# Designing an antibody against a sulfurtransferase

How can an antibody grip a surface that is both charged and greasy? This site on a sulfurtransferase from a Poribacteria bacterium mixes acidic and basic side chains with small hydrophobic patches. Covering a charged group costs it water, so the binder must offer suitable partners while also fitting the nonpolar parts.

Target: MKTPMDLVLEAKQEIPEVSVDELKGKLDRDDNLVLIDVREGEEFSQGCIPSAIHMSRGTLEFQIGSQVPNQDQEIVLYCAAGARSLLAAQSLEKMGYKSLFSVEGGFRQWLDEGYEVASVEY

Starting antibody Fv: VH: QVQLQQSAAELARPGASVKMSCKASGYKKPTSNSHWVKQRPGQGLEWIGYIFLGNGETEYNQNFKDKTTLTADKSSSTAYMQLNSLTSEDSAVYYCARRENAILFAYWGQGTLVTVSA VL: DIVLTQSPASLAVSLGQRATISCRASESVEFDYLYFLNWFQQTPGQPPKLLIYGALLLASGVPARFSGSGSGTDFSLNIHPMEEDDTAMYFCQQYKNLPLTFGGGTKLEIK

The predicted pose of the binder on its target:
């Protein structure tokens, strides 16, 4: 029987990851990417990575098509520590999205690096 | 590749202070946290604290808060640790360590031996 | 503080056999469904070398004969088959909460 961690480890073998430092560099250069925060709404409301679009993992597959209709678009997904975003990326890959990355270490690592946090009002 | 180069061994008397350095090279992020770890001969490892090179913010293990002062020079990617009021209990190897993204302590310095003798 | 208790303190294993080292945490090292536990190898006079991160993942360049397992508070490092170069001290380490803490270590040697 597979555990949740078994699924995460499988996803790590399939989905490329970027570090928070690589992501910071991409954002500073204004690279053409869509940054998606897949955390729950309460988590997002307490702060997020600047430029992130919120699509909770529970609704991601239903929102992504209208928000990112081009399946060749580079999409970077993050969650609190990197587990949920790997699984989310696998789901988008099944939908035909071709350029997917998960942020290793998630928002926790972004905060640990002291990078700027955006405030969000719900 | 990433290298953490630590300063040379220190020989000191009780009550003195020593300051050691850890310079990172080949590291893509100049502002990463620099961690410090103590190891007494034949014994385990103790986390001392870290300094964030980007803004100088520090976190200390409470056991070391009054013993140590962490500082940094962002422009040279160098972290410093000062040990104060030395006693024989401070005789140890002191390591610096840094992360590779979320992988904590992926990179270690070679260690700085501190010997405190009367 | 999260206390890590390693067992055994010392272990002798014949070449080619399995070595198993346990690490028990005084509280969970889980955050956001991941385990914040590392395993290090240290030979005398050398800095620690990362073997396993996230309880389960091999660090770069580490042979597949090393593996990590466990969940919650109970973790193991397995070495199979045991080789001569594996004679060393082994430490678990948690990085879920500050202060960061290490296990007391396990000395592994050839029987």
């Amino acid at each position: 029987m597979k555990t949740p961690m078994d699924l995460v480890l499988e996803a790590k073998q399939e989905i490329p990851e970027v570090s928070v430092d690589e992501l910071k560099g991409k954002l500073d250069r204004d690279d053409n990417l869509v940054l998606i925060d897949v955390r729950e709404g309460e988590e997002f409301s307490q702060g997020c990575i600047p430029s992130a679009i919120h699509m909770s993992r529970g609704t991601l597959e239903f929102q992504i098509g209208s928000q990112v209709p081009n399946q060749d678009q580079e999409i970077v997904l993050y969650c609190a520590a990197g587990a949920r975003s790997l699984l989310a990326a696998q789901s988008l890959e099944k939908m035909g999205y071709k350029s997917l990355f998960s942020v290793e270490g998630g928002f926790r690592q972004w905060l640990d690096e002291g990078y700027e946090v955006a405030s969000v009002e719900y | 590749q990433v290298q953490l180069q630590q300063s040379a061994a220190e020989l000191a008397r009780p009550g003195a202070s020593v300051k050691m350095s850890c310079k990172a090279s080949g590291y893509k992020k100049p502002t990463s946290n620099s961690h410090w770890v103590k190891q007494r001969p034949g014994q385990g490892l103790e986390w001392i604290g870290y300094i964030f090179l980007g803004n100088g913010e520090t976190e200390y293990n409470q056991n070391f808060k009054d013993k140590t002062t962490l500082t940094a020079d962002k422009s040279s990617s160098t972290a410093y640790m000062q040990l104060n009021s030395l006693t024989s209990e401070d005789s140890a190897v002191y390591y610096c360590a840094r992360r590779e993204n979320a992988i904590l302590f992926a990179y270690w310095g070679q260690g700085t031996l501190v010997t405190v003798s009367a | 503080d999260i206390v890590l208790t390693q067992s055994p303190a010392s272990l002798a294993v014949s070449l080619g056999q399995r070595a198993t080292i346990s690490c028990r945490a005084s509280e969970s090292v889980e955050f956001d469904y991941l385990y914040f536990l590392n395993w290090f190898q240290q030979t005398p006079g050398q800095p620690p070398k990362l073997l396993i991160y996230g309880a389960l993942l091999l660090a770069s360049g580490v042979p597949a004969r090393f593996s990590g397992s466990g969940s919650g508070t109970d973790f193991s490092l397995n070495i199979h088959p045991m080789e001569e170069d594996d004679t060393a001290m082994y430490f678990c380490q948690q990085y879920k909460n500050l202060p960061l803490t290490f296990g007391g270590g396990t000395k592994l040697e050839i029987k």

All structures and outcomes here come from a computer model, and none is measured. Numbering is sequential along each chain. Antibody residues are marked VH or VL, and unmarked residues belong to the target.

## Design 1

VL Leu57 rests against Leu9 and Lys12 on a target helix. What does the swap VL L57Y do?

Result: It is predicted to weaken binding. The model finds no convincing placement, so there are no new contacts to read. A ring may suit this spot less than leucine's branched shape.

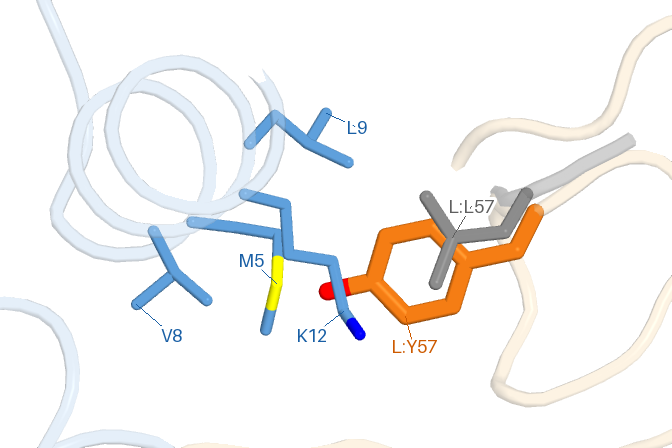
VL L57Y near Met5, Leu9 and Lys12, with the old side chain gray, the new one orange and target residues blue. In every panel, a dashed line is a polar contact in that particular model; only those that persist from model to model count as bonds in the text.

## Design 2

VH Arg99 forms salt bridges with Asp21 and Glu113 and packs against Gln109 and Glu113. How does VH R99K compare?

Result: Predicted binding is about the same, and the starting design stays. Lysine bridges only to Glu113, apparently enough in this setting.

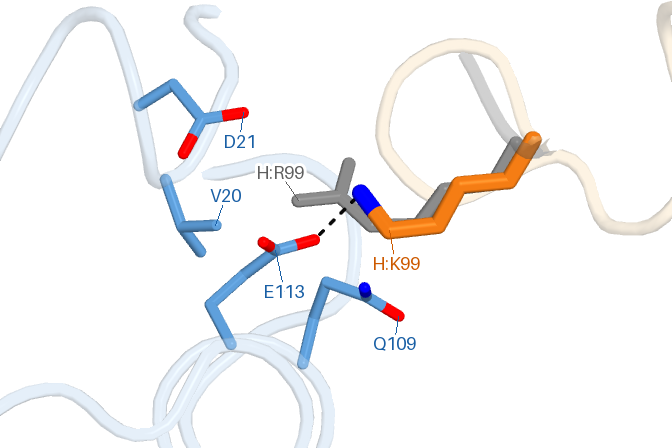
VH R99K near Asp21, Gln109 and Glu113.

## Design 3

VH Ala102 touches Glu104, VL Tyr35 touches Met5, and VL Leu57 meets Leu9 and Lys12. What follows from VH A102Y + VL Y35R + VL L57N?

Result: This design is less likely to bind, by the model, and has no reliable pose. Added bulk or polar groups against greasy residues could be responsible, but the swaps cannot be separated.

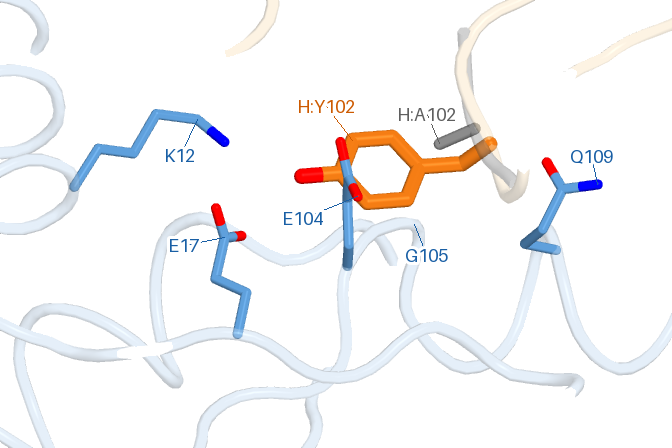
VH A102Y laid onto the earlier pose, near Glu104, Gly105 and Gln109.

## Design 4

VH Ser32 only grazes Glu113. What happens with VH S32T?

Result: The prediction hardly moves, and the swap is not kept. Threonine also just brushes Glu113, so its extra methyl seems to add little.

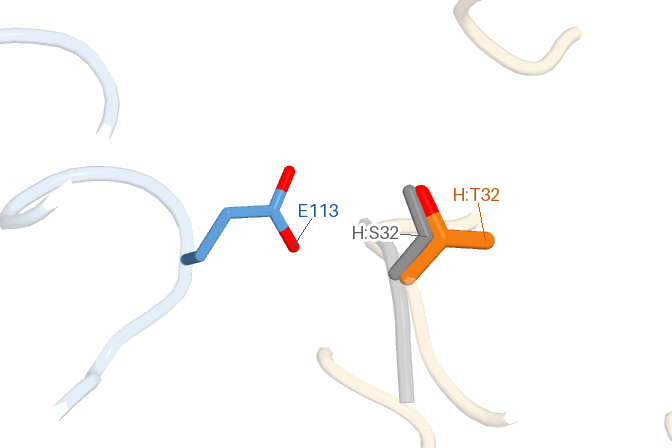
VH S32T near Glu113.

## Design 5

VH Asn101 packs against Ser19 and hydrogen-bonds to Glu104 and, through its backbone, to Gln109. How does VH N101V fare?

Result: A predicted loss, with the placement uncertain. Valine's side chain cannot donate a hydrogen bond, which may matter beside Glu104.

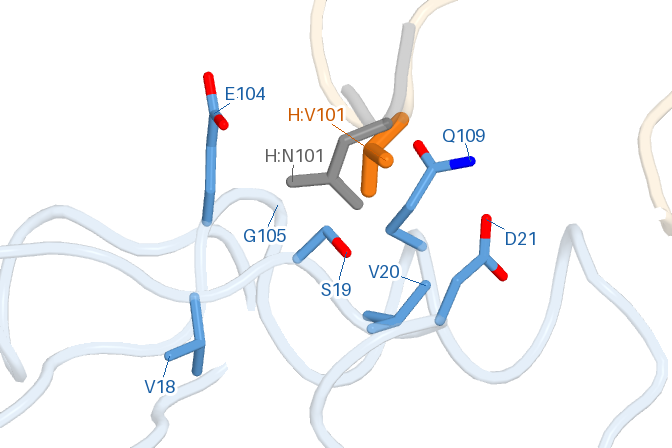
VH N101V laid onto the earlier pose, near Ser19, Glu104 and Gln109.

## Design 6

VL Phe31 lies against Ala80, Ala81 and Arg108. What does adding a hydroxyl with VL F31Y do?

Result: The design is predicted to bind more tightly and becomes the best design so far. Tyrosine touches the same residues, so the contacts do not explain the gain.

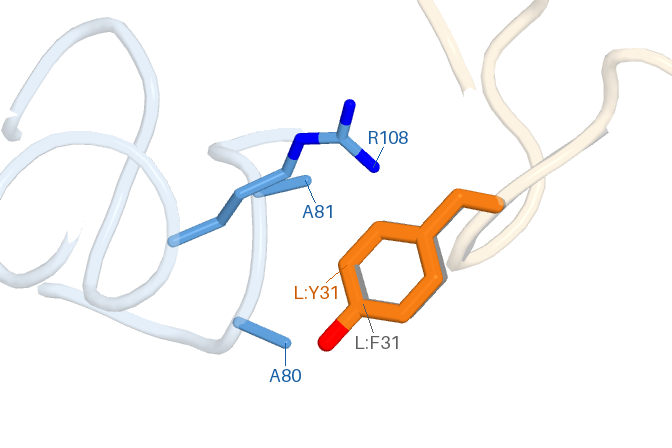
VL F31Y near Ala80, Ala81 and Arg108.

## Design 7

VH Phe52 packs against Glu113. What is the effect of VH F52N?

Result: A large predicted gain, and the swap is carried forward. Asparagine hydrogen-bonds to the backbone of Glu113. A small amide probably suits this acidic helix end better than a nonpolar ring does.

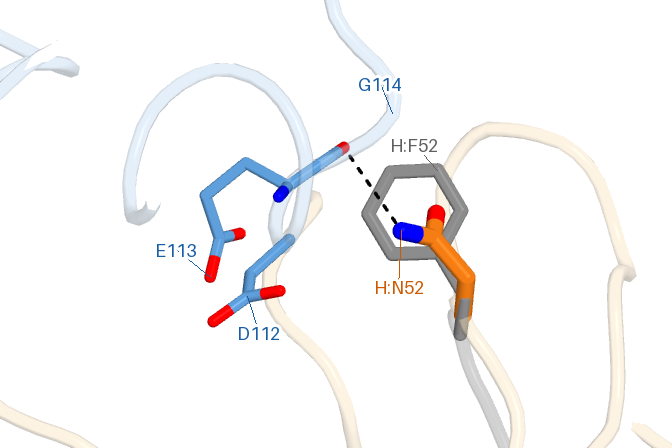
VH F52N near Asp112, Glu113 and Gly114.

## Design 8

VH Asn101 now just packs against Ser19, VL Tyr33 skims Met5, and VL Leu57 still meets Leu9 and Lys12. What about VH N101D + VL Y33N + VL L57I?

Result: The design is far less likely to bind, by the model, which cannot settle on a pose. Aspartate near Glu104 could cause repulsion, though either other swap may contribute.

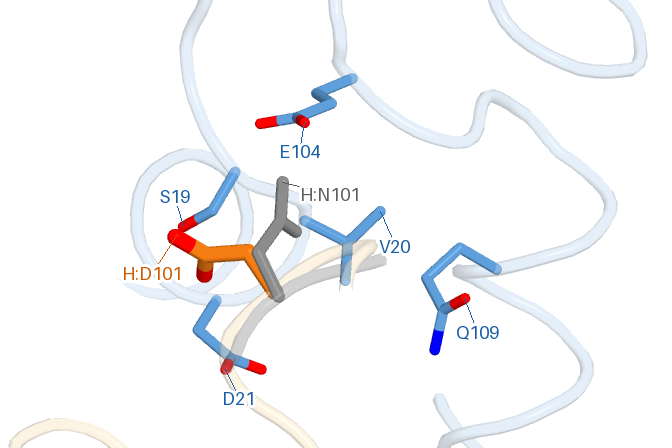
VH N101D laid onto the earlier pose, near Ser19, Asp21 and Glu104.

## Design 9

VH Ser32 grazes Glu113, VH Asn101 touches Ser19, and VL Phe36 lies against Arg108. How does VH S32N + VH N101S + VL F36Y compare?

Result: It is predicted to strengthen binding and becomes the best design so far. VH Asn32 packs against Glu113, VH Ser101 hydrogen-bonds to Glu104, and VL Tyr36 stays on Arg108, while VH Ala102 loses a contact with Gln109. Better partners for the glutamates may help, but no swap is tested alone.

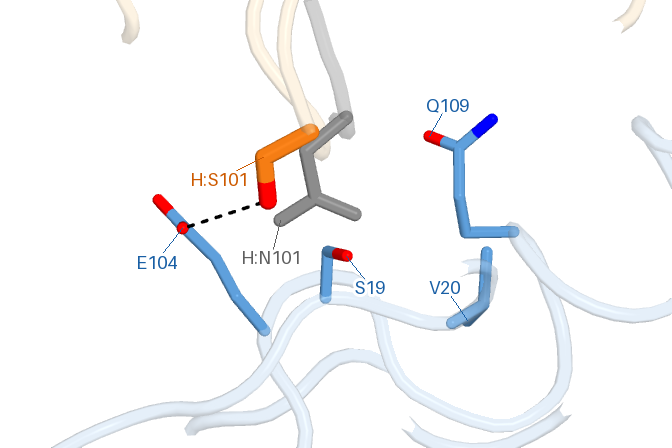
VH N101S near Ser19, Glu104 and Gln109.

## Design 10

VH Arg99 still bridges Asp21 and Glu113 and packs against Gln109 and Glu113. What does VH R99K do in this setting?

Result: This time it is predicted to weaken binding. Lysine holds Glu113 but loses Asp21 and Gln109, although VH Ala102 regains Gln109. Arginine's broad charged group can span both acids, which seems to count more here than in Design 2.

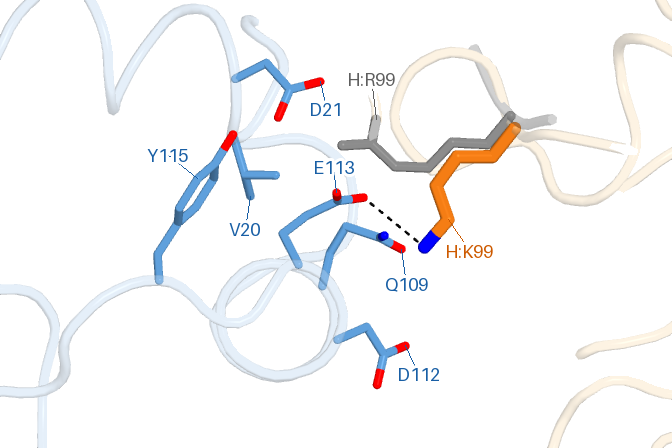
VH R99K near Asp21, Gln109 and Glu113.

## Design 11

VH Thr31 makes only glancing contact with Asp21. What comes of VH T31A?

Result: No real change is predicted, and threonine stays. Alanine merely grazes Glu113, suggesting a peripheral position.

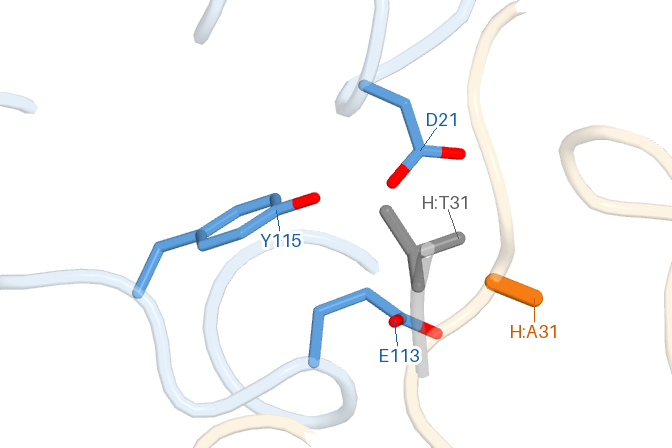
VH T31A near Asp21, Glu113 and Tyr115.

## Design 12

VL Leu57 remains against Leu9 and Lys12. How does VL L57Y fare on the best design so far?

Result: The design is predicted to bind more weakly. Tyrosine reaches both residues, and VH Ala102 picks up Gln109, so the contacts alone do not explain the loss. As in Design 1, leucine's shape may simply fit better.

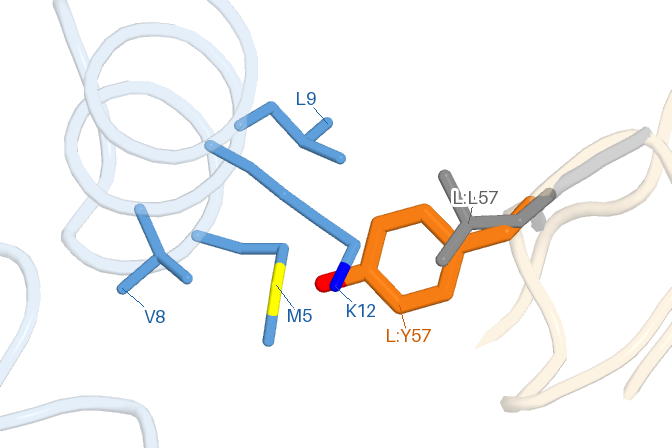
VL L57Y near Val8, Leu9 and Lys12.

## Design 13

VH Thr31 brushes Asp21, VH Gly54 has no lasting contact, and VL Lys96 hydrogen-bonds to Arg108 through its backbone. What happens with VH T31S + VH G54L + VL K96D?

Result: A predicted gain makes this the best design so far. VH Ser31 grazes Glu113, and VH Leu54 packs against Tyr115. VL Asp96 keeps the backbone bond and adds a salt bridge to Arg108, while VL Tyr95 loses its backbone bond there. Both the charge reversal and the new packing are plausible causes.

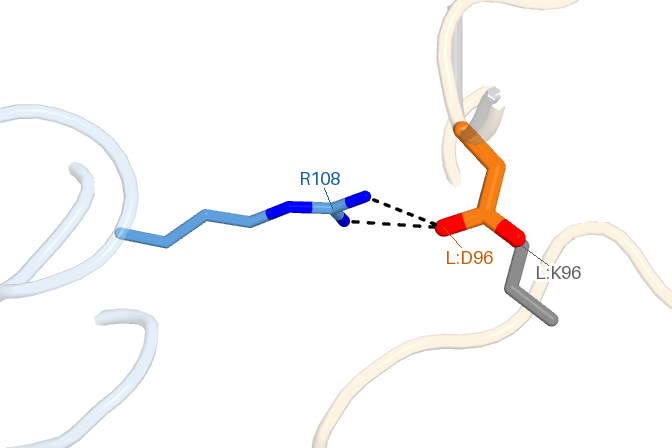
VL K96D near Arg108.

## Design 14

VH Asn32 now packs against Glu113 and hydrogen-bonds to its side chain and backbone. VL Leu56 touches Met5, and VL Leu57 touches Leu9 and Lys12. What does VH N32G + VL L56M + VL L57N do?

Result: The design is predicted to bind much more weakly. VH Gly32 retains only its own backbone's bond to Glu113, and VL Asn57 scarcely reaches the helix. VH Asn33 loses its bond to Asp112, and VH Arg99 leaves Gln109.

VL Met56 adds Leu9, VH Ala102 regains Gln109, and VL Tyr95 recovers its bond to Arg108. The lost polar bonds and leucine packing probably outweigh these additions, though no single swap can be blamed.

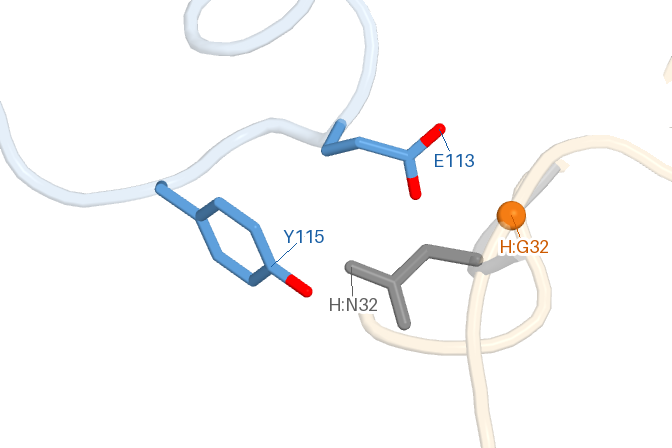
VH N32G near Glu113 and Tyr115.

## Design 15

VH Glu57 makes no sustained contact with the target. What does removing its charge with VH E57N do?

Result: Predicted binding is essentially unchanged, and the swap is not kept. Asparagine also stays clear of the target, which likely explains why.

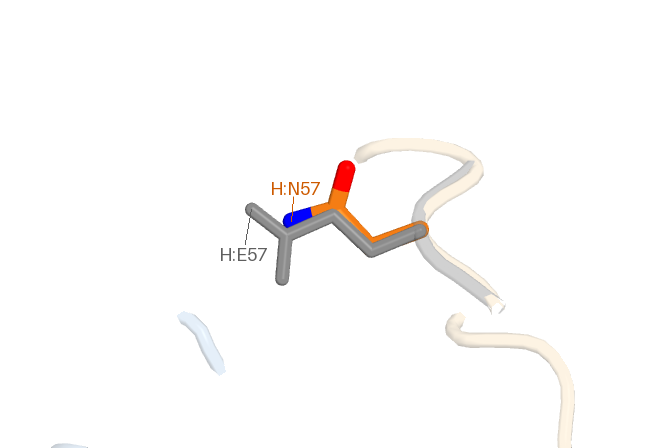
VH E57N, with no target residue close enough to draw.

## What the target wants

The best overall is Design 13, which has a confidently modelled interface and is predicted to bind much more tightly than the start. It carries VH T31S + S32N + F52N + G54L + N101S and VL F31Y + F36Y + K96D.

Final design: VH: QVQLQQSAAELARPGASVKMSCKASGYKKPSNNSHWVKQRPGQGLEWIGYINLLNGETEYNQNFKDKTTLTADKSSSTAYMQLNSLTSEDSAVYYCARRESAILFAYWGQGTLVTVSA VL: DIVLTQSPASLAVSLGQRATISCRASESVEYDYLYYLNWFQQTPGQPPKLLIYGALLLASGVPARFSGSGSGTDFSLNIHPMEEDDTAMYFCQQYDNLPLTFGGGTKLEIK

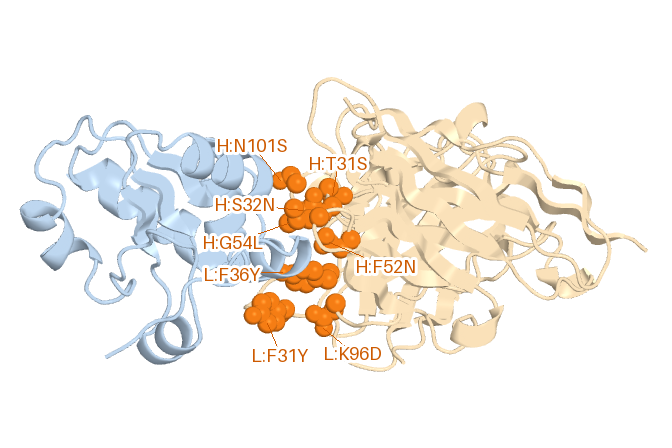
The final complex, with the target pale blue, the antibody pale orange and changed side chains as orange spheres.

On the acidic side, the predictions favor hydrogen-bond donors and a broad positive group. VH Asn32, Asn33 and Asn52 engage Asp112 and Glu113, VH Ser101 meets Glu104, and VH Arg99 spans Asp21 and Glu113. On the basic side, the favored design pairs VL Asp32 with Arg84 and VL Asp96 with Arg108, and lays VL Tyr31 and Tyr36 against Arg108.

Leucines supply nonpolar packing: VL Leu34 and Leu56 on Met5, VL Leu57 on Leu9 and Lys12, and VH Leu54 on Tyr115. Of the retained swaps, only VL F31Y and VH F52N show a predicted gain in isolation.

The predictions argue against tyrosine at VL 57, valine at VH 101, a return to phenylalanine at VH 52 and, in the refined interface, lysine at VH 99. Aspartate at VH 101, glycine at VH 32 and asparagine at VL 57 are also suspect, though each appears only alongside other swaps.